# Fitting a nanobody to a cubilin CUB domain

How does a protein hold on to a surface where greasy and charged side chains lie side by side? It has to cover the greasy ones without burying a charge that has no partner. That is the problem posed by this site, formed mostly by strands, on a CUB domain of the Drosophila melanogaster cubilin homolog. All structures and binding effects described here are computed predictions, not measurements.

The target sequence: CGGQFYNTEGIFSNPFYPNNVRNNSECQWIVRVPSNNVVFLTFEVFNLGSKTTCHTDYLQILEQDATGEEREMRRFCGEDNPKYYKSRRSQVLVRFHKTVNYDGIGWVIRFAGV

The starting nanobody: QVQLQESGGGLVQAGGSLRLSCATSTHLSSLSLVAWFRQAPGKEREFVAVLLIKDDIADYANSVKNRFTISRDNAKNTVYLQMNSLKPEDTAVYYCAAWEKVNGYNLRNSKFNWGQGTQVTVSS

Predicted structure:
């Protein structure tokens, strides 16, 4: 589960959105925009269930630093929609972690290079 | 796809105010967000402000926080950027941009749409 995007804009969601599949999973999306742009993400939908499960059910935003090392920039969970994220560089990694106990509505992300 | 037209730019003295307008070709309720960006000569384009339409939530770059206010008029299909206490550093071409709402059952992406820009010049 997951994918790679090389477009200047796009949209993606948790697998099977709006349905929930009861399993343990970790999925990753890589968003690459032109090197003179950064990535602007919006969260059109965001609900990962109760904030009491944030240690297991969460969505990470990661970026690579100048040495190529991955760095977690944000970790989102619970019911509060983060609304948007603007990256520092032209590539963003999005990782979704969930367990069989995950009961969120799901999430939908749009992106653009700006 | 939505069309955007900025207006309201001009020359103003430091400490003055301007209000920019971003007229949209559709009802604002059909949009996910409207944002303002700016670009000064020789500099990279930078984020200024965003209005999330559904939630009526605004956010701002630190450099303009407490001086600029984003707002809207649904009847006129227009988003405004009120710019107060202007500084020479605010001199730039200002662009509005918007995304249309996601269609709930087919997740089709729409283009991130840009206006043509309006010049703001702040003299000392």
């Amino acid at each position: 589960c997951g994918g790679q995007f090389y477009n200047t804009e796009g949209i993606f969601s948790n697998p099977f959105y709006p349905n929930n599949v009861r399993n343990n999973s970790e999925c990753q999306w890589i968003v690459r925009v032109p090197s003179n742009n950064v990535v602007f993400l919006t969260f059109e939908v965001f609900n990962l269930g109760s904030k009491t499960t944030c240690h297991t059910d969460y969505l990470q935003i990661l970026e690579q630093d100048a040495t190529g090392e991955e760095r977690e920039m944000r970790r989102f969970c619970g019911e509060d929609n983060p609304k948007y994220y603007k990256s520092r560089r032209s590539q963003v990694l999005v990782r979704f972690h969930k367990t069989v106990n995950y009961d969120g509505i799901g999430w939908v992300i749009r992106f653009a290079g700006v | 796809q939505v069309q955007l037209q900025e207006s309201g730019g001009g020359l103003v003295q430091a400490g003055g105010s301007l209000r920019l307008s971003c007229a949209t070709s559709t009802h604002l309720s059909s949009l996910s967000l409207v944002a303002w960006f700016r670009q000064a000569p020789g500099k990279e384009r930078e984020f200024v402000a965003v209005l999330l339409i559904k939630d009526d939530i605004a956010d701002y770059a630190n450099s303009v926080k407490n001086r600029f206010t984003i707002s809207r008029d649904n009847a006129k299909n227009t988003v405004y950027l009120q710019m107060n206490s202007l500084k020479p550093e605010d001199t730039a071409v200002y662009y509005c941009a918007a995304w249309e709402k996601v269609n709930g059952y087919n997740l089709r992406n729409s283009k991130f749409n840009w206006g043509q820009g309006t010049q703001v010049t702040v003299s000392s």

Residues are numbered sequentially along each chain, not by an antibody scheme. Every replacement is in the binder, and each mutant is built on the running best and compared with it.

At the start, the binder's CDR3 loop lies over target E9, I11, Y17 and the strand around R110. Its CDR2 faces target K83 and Y84, and its CDR1 reaches target T42 and E44.

## The strand face and its rim

If the L33Y and W99Y mutant were made, would it be predicted to lose its grip? Yes, badly, so the starting design stays. Binder L33 in CDR1 rests on target T42, while W99 in CDR3 covers target T42, R110, F111 and A112. The mutant cannot be placed on the target with confidence. Tyrosine may be too small to replace the indole or too large to replace the leucine, but the pair cannot tell us which.

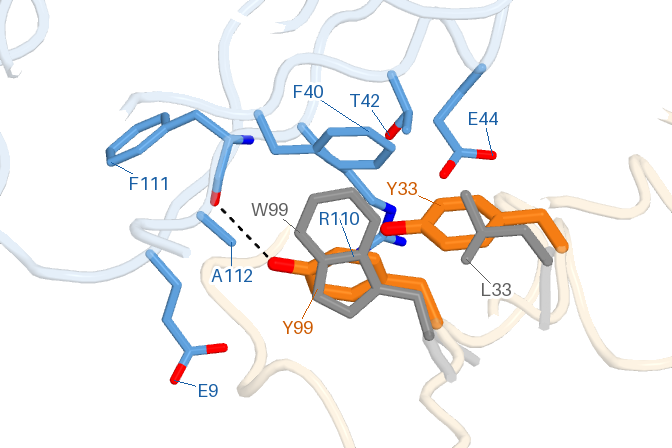
W99Y and L33Y near target T42, R110, F111 and A112, with old side chains in gray, new ones in orange and target residues in blue. Here and below, any dashes link polar atoms that lie close in one sampled model; some don't hold up in repeat predictions, and the text doesn't count them.

If the binder carried G104V, would its predicted binding get stronger? Yes, and this mutant becomes the running best. The CDR3 glycine makes no lasting contact, whereas valine leans against target Y17. Nonpolar surface against an aromatic ring is a plausible source of the gain, and valine may also stiffen the loop. Elsewhere, the binder's framework E44 gains a hydrogen bond to target N36, while binder D59 loses one to target Y84.

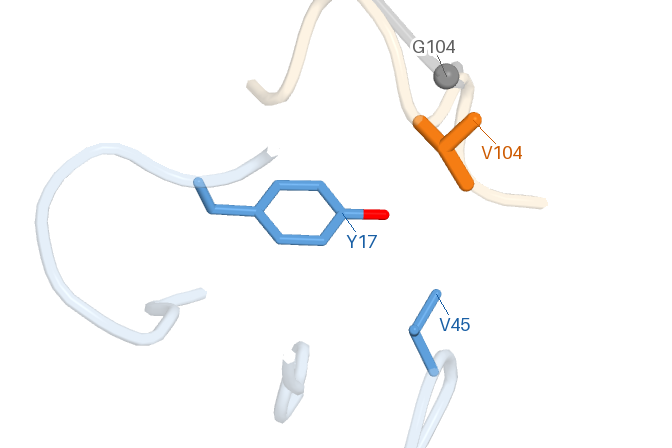
G104V beside target Y17 and V45.

Is the modelled effect of S32E with L52I positive, negative or null? Strongly negative. Binder S32 in CDR1 hydrogen-bonds to target E44, and glutamate puts a like charge beside that acid. In CDR2, L52 touches target F40 and Y84, but isoleucine keeps only Y84. Repulsion and poorer packing could both contribute.

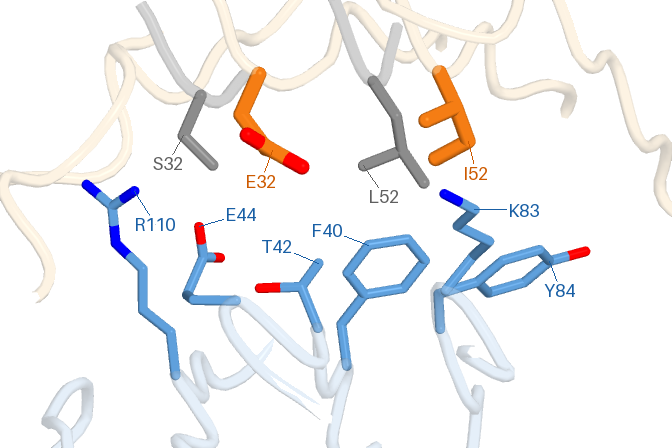
L52I and S32E near target F40, E44, K83 and Y84.

Would Y105R with F112M be expected to loosen the binder's hold? Yes, it would. Neither side chain at CDR3 position 105 makes steady contact. Binder F112, later in the same loop, lies against target E9 and A112 and forms a backbone hydrogen bond to E9. Methionine keeps the bond but loses the packing, which suggests that the flat ring fits better than a flexible chain.

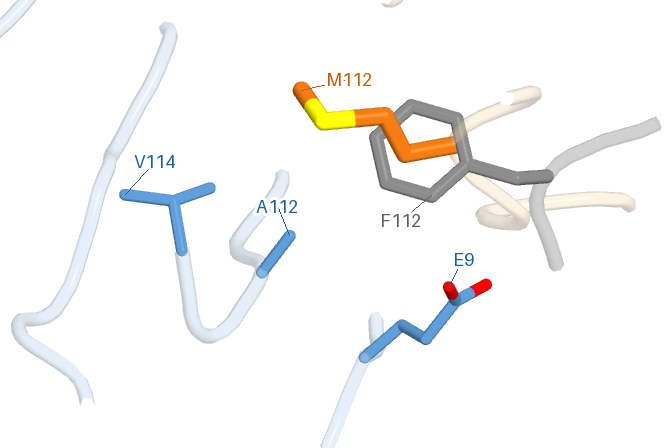
F112M near target E9, A112 and V114.

Would D59Y with W99L strengthen binding in the model? No, it would weaken it greatly. In CDR2, binder D59 touches target Y84 and forms a salt bridge with K86, whereas tyrosine touches F40 and K86 and hydrogen-bonds to the lysine. At position 99, leucine reaches only target R110, giving up T42, F111 and A112. That shrunken footprint is a likely cause, though the lost salt bridge may matter too.

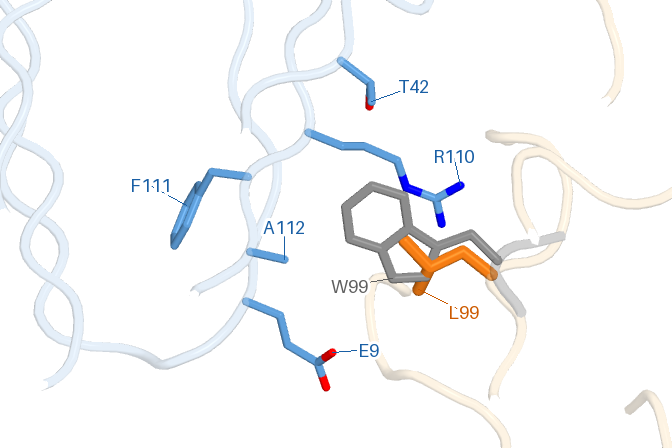
W99L over target T42, R110, F111 and A112.

What is the predicted effect of S32I with L52I? Negative. Isoleucine at binder position 32 cannot make serine's hydrogen bond and only grazes target E44 and R110. I52 shifts from target F40 and Y84 to K83. The setback is smaller than when L52I is paired with S32E, consistent with an extra penalty for setting acid against acid.

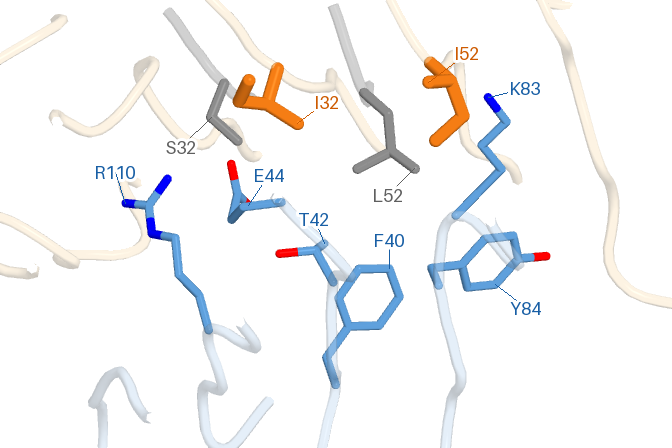
L52I and S32I near target F40, E44, K83, Y84 and R110.

If the D55T and L107F mutant were made, would its computed grip slacken? Yes, it would. Binder D55 in CDR2 forms a salt bridge with target K83, which neutral threonine can only touch. L107 in CDR3 sits among target I11, Y17 and V108, and phenylalanine trades V108 for S13. Either the missing charge or the displaced packing could account for the loss.

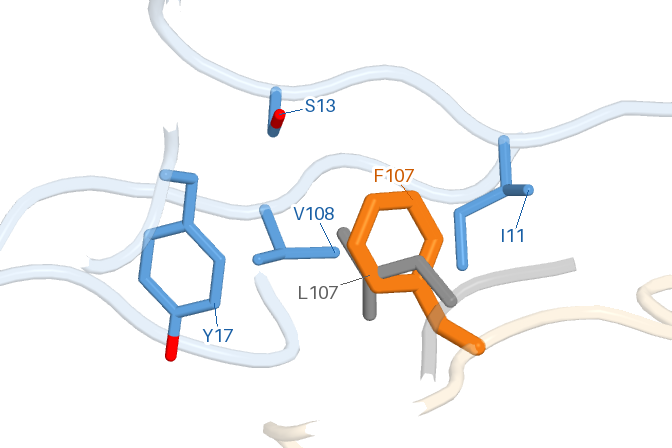
L107F among target I11, S13, Y17 and V108.

If the binder carried D59F and W99Q, would it be expected to bind more strongly? No, far more weakly, and no reliable pose emerges. Phenylalanine offers target K86 neither a charge nor a hydrogen bond, and glutamine lacks the broad ring that W99 lays over the strands. Without a pose, both explanations remain guesses.

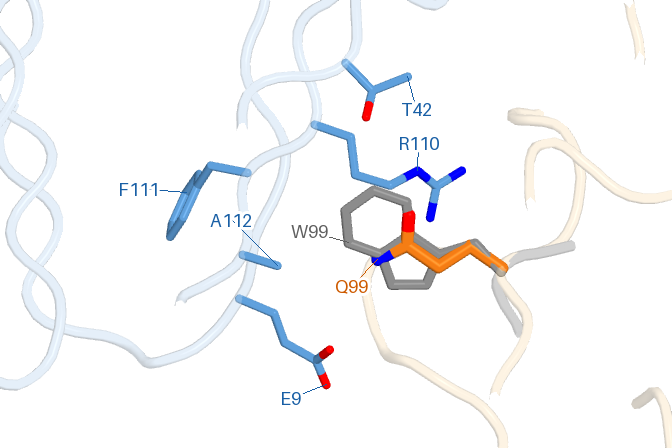
W99Q near target T42, R110, F111 and A112.

Is the effect of R108G with F112Y on predicted affinity positive, negative or null? Sharply negative, with the binder's position left uncertain. Binder R108 has no steady target contact, but glycine could make CDR3 floppier. Tyrosine adds a hydroxyl to a ring that lies against target E9 and A112, where it may not fit. The old contacts cannot decide between these readings.

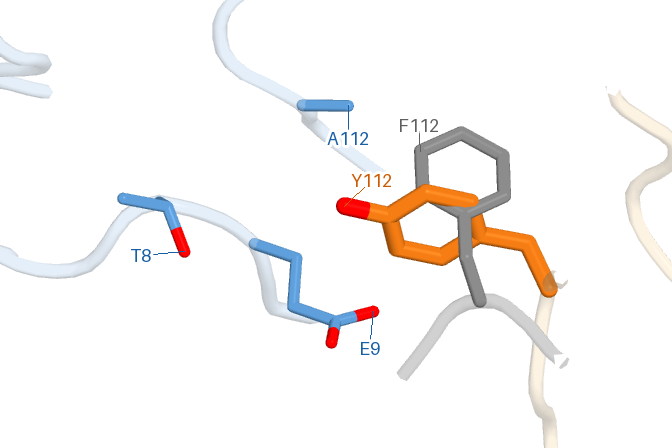
F112Y near target T8, E9 and A112.

## The lysine edge and the neighboring loops

Would the D59N and E100L mutant lose its grip in the model? No, its grip would tighten, and both replacements enter the running best. Binder N59 gives up the salt bridge but hydrogen-bonds to target Y84 and K86, touching F40 as well. An amide can both donate and accept hydrogen bonds, which may suit these neighbors.

In CDR3, L100 keeps the backbone hydrogen bond that E100 makes to target R110. Binder W99 also gains a hydrogen bond to target E9, and binder S110 a backbone bond to target R110. Neither replacement can claim the improvement alone.

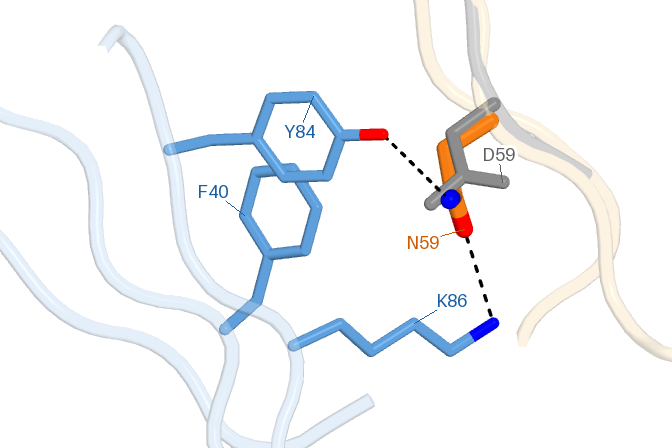
D59N beside target F40, Y84 and K86.

If the binder carried Y105I, would its predicted binding get stronger? No, it would stay about the same, and the running best keeps tyrosine. Binder Y105 now touches target P18, while isoleucine makes no lasting contact. That contact appears to be worth little.

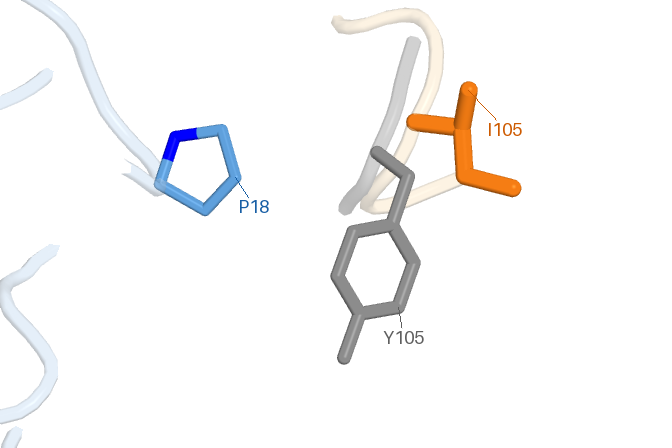
Y105I near target P18.

Is the computed effect of D55I positive, negative or null? Negative. Isoleucine still lies against target K83 but cannot form the salt bridge, and some other contacts fall away, including that of binder L52 with K83. Because this replacement stands alone, it is the clearest sign that aspartate matters here, probably through its charge.

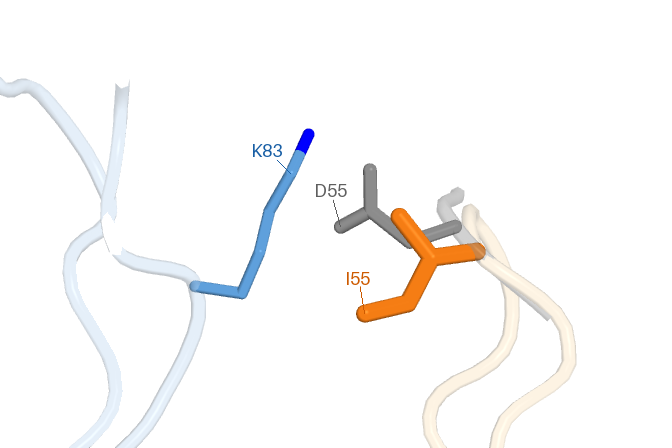
D55I beside target K83.

Would D55E with L100E be predicted to loosen the grip? Yes, by a wide margin. Binder E55 keeps the salt bridge to target K83, and E100 keeps the backbone bond to target R110, so the direct contacts do not explain the drop. Binder V50 and L52 both leave target F40, however. The longer acid may displace CDR2, or undoing E100L may be costly, or both.

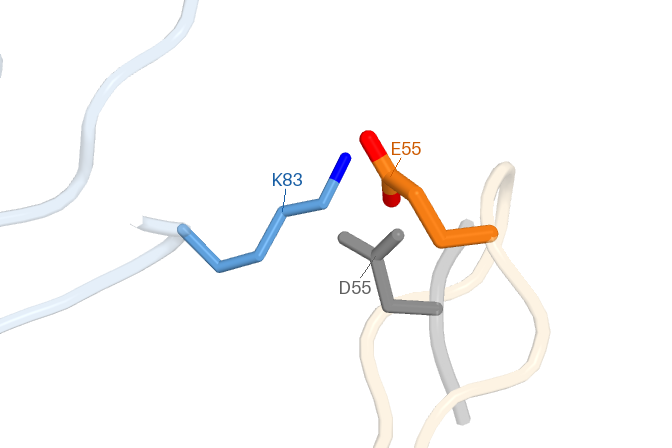
D55E beside target K83.

## Rings and nonpolar patches across the site

If the binder carried W99Y and F112A, would stronger binding be expected? No, it would be much weaker, with no trustworthy placement on the target. Tyrosine shrinks the ring that spans target T42, R110, F111 and A112 and bonds to E9. Alanine removes the ring that lies on target E9 and A112. Both changes plausibly strip packing from the same patch.

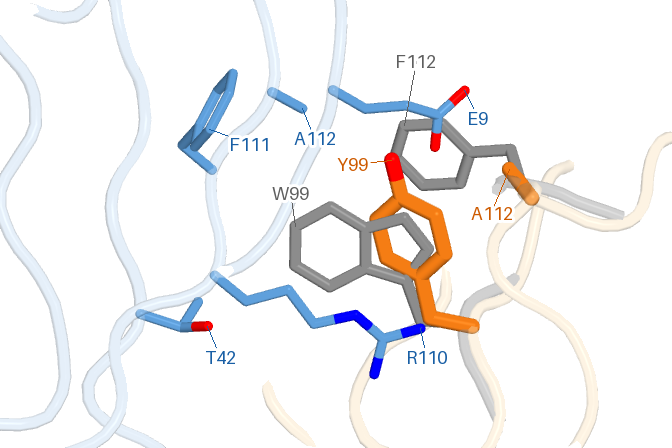
W99Y and F112A, with the mutant laid onto the earlier design's pose, near target E9, T42, R110, F111 and A112.

What effect does Y105R alone have on predicted affinity? Essentially none, and the running best is unchanged. Arginine loses the contact with target P18 and finds no other partner. This tolerance points to F112M as the likelier cause of the earlier loss with Y105R and F112M, although the background has since changed.

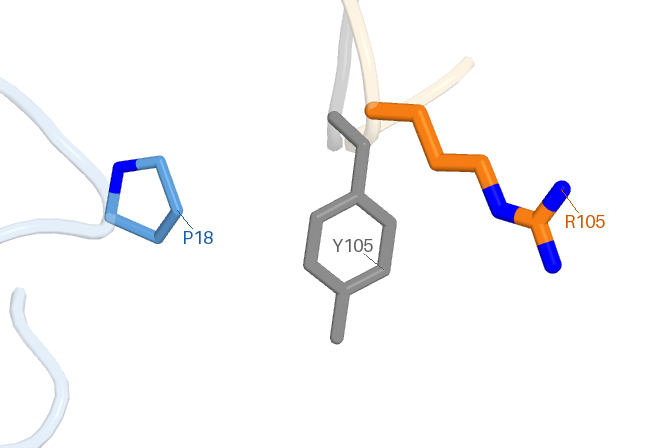
Y105R near target P18.

If the L52N and F112H mutant were made, would its modelled grip loosen? Yes, severely, and its pose is unresolved. Binder L52 now nestles against target F40, K83 and Y84, while F112 covers target E9 and A112. Both replacements put polar groups where nonpolar ones pack, which may carry a cost in shedding water.

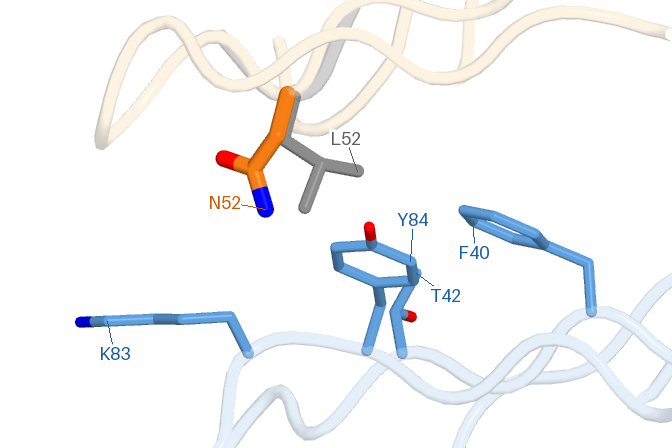
L52N, with the mutant laid onto the earlier design's pose, near target F40, K83 and Y84.

Would L52T with L107N be predicted to strengthen binding? No, it would weaken it substantially. Threonine leaves target K83 and Y84 and only brushes F40. Asparagine gives up leucine's contact with target V108 and scarcely reaches I11. These small polar side chains seem to leave both nonpolar patches poorly covered.

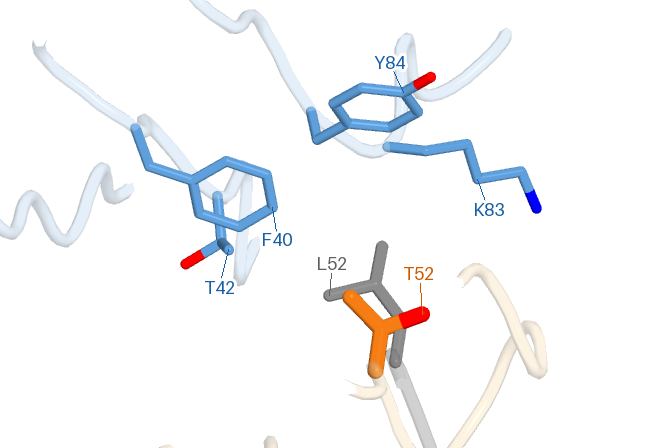
L52T near target F40, K83 and Y84.

Is the expected effect of L52N with W99E positive, negative or null? Heavily negative, again without a dependable pose. Asparagine removes the leucine's nonpolar surface beside target F40 and Y84. Glutamate might in principle pair with target R110, but it gives up the indole's packing and could repel target E9.

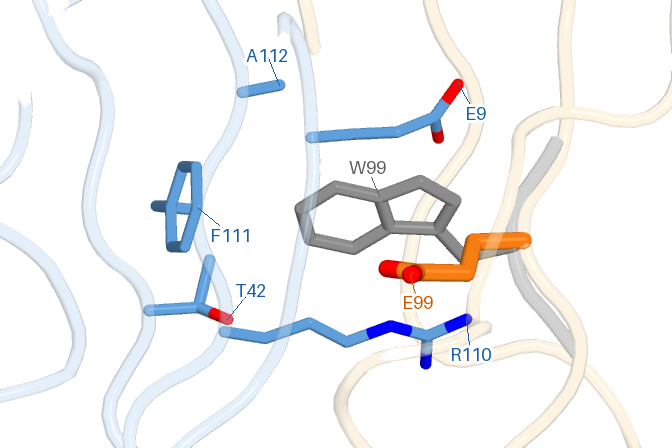
W99E, with the mutant laid onto the earlier design's pose, near target E9, T42, R110, F111 and A112.

If the S30D and N109Y mutant were made, would it be predicted to lose its grip? No, it would hold more tightly, and it becomes the running best. In CDR1, neither S30 nor D30 makes steady contact. In CDR3, N109 has no lasting partner either, but tyrosine settles against target G10, I11 and R110. That new packing is the likelier source of the gain, though S30D is never tested separately. Binder V104 also gains a backbone hydrogen bond to target Y17, while binder S32 loses its bond to target E44.

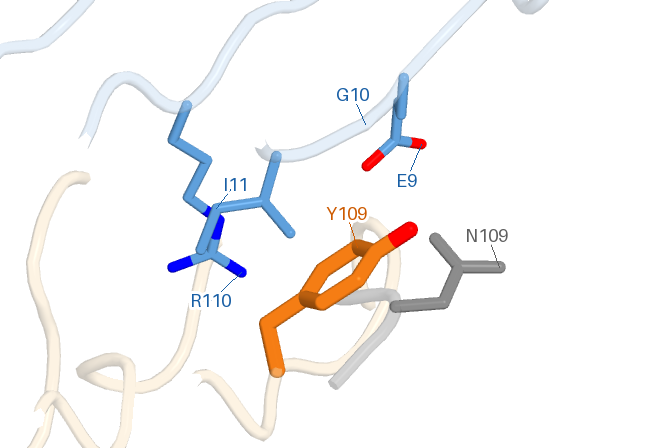
N109Y, with the old binder laid onto the new pose, near target E9, G10, I11 and R110.

## What this target asks of a binder

The best design overall carries S30D, D59N, E100L, G104V and N109Y. It is predicted to bind far better than the start, and its interface is modelled with confidence.

Its sequence: QVQLQESGGGLVQAGGSLRLSCATSTHLSDLSLVAWFRQAPGKEREFVAVLLIKDDIANYANSVKNRFTISRDNAKNTVYLQMNSLKPEDTAVYYCAAWLKVNVYNLRYSKFNWGQGTQVTVSS

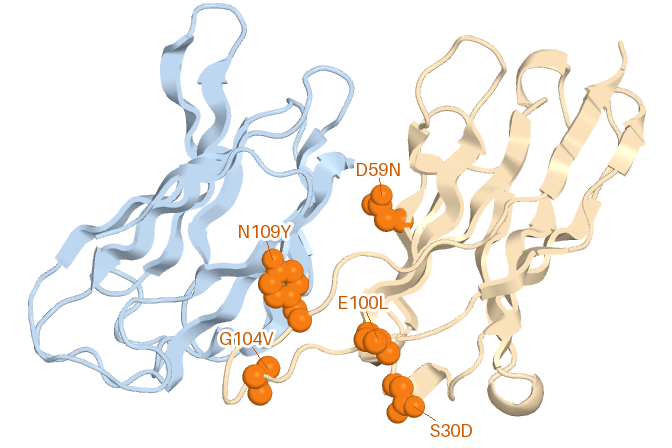
The whole final complex, with the target in pale blue, the binder in pale orange and the side chains that differ from the start as orange spheres.

The predictions favor broad rings on the target's strands: binder W99 over target T42 and R110 to A112, binder F112 against target E9 and A112, and binder Y109 over target G10, I11 and R110. Backbone hydrogen bonds from binder L100 and S110 to target R110, and from binder F112 to target E9, accompany that packing. Near target Y17, the predictions favor valine over glycine at binder position 104 and retain leucine at 107.

On the CDR2 side, they favor L52 against target F40 and Y84, D55 paired with target K83, and N59 bonding to target Y84 and K86, though N59 is supported only together with L100. Binder position 105 tolerates both isoleucine and arginine.

The predictions discourage removing the charge at binder position 55, putting an acid at 32 beside target E44, and placing small polar side chains at 52 or 107. Every mutant that replaces binder W99, F112 or L52 is also predicted to bind less well. Each of those carries a second replacement, so the case for keeping these three rests on a recurring pattern rather than on isolated tests.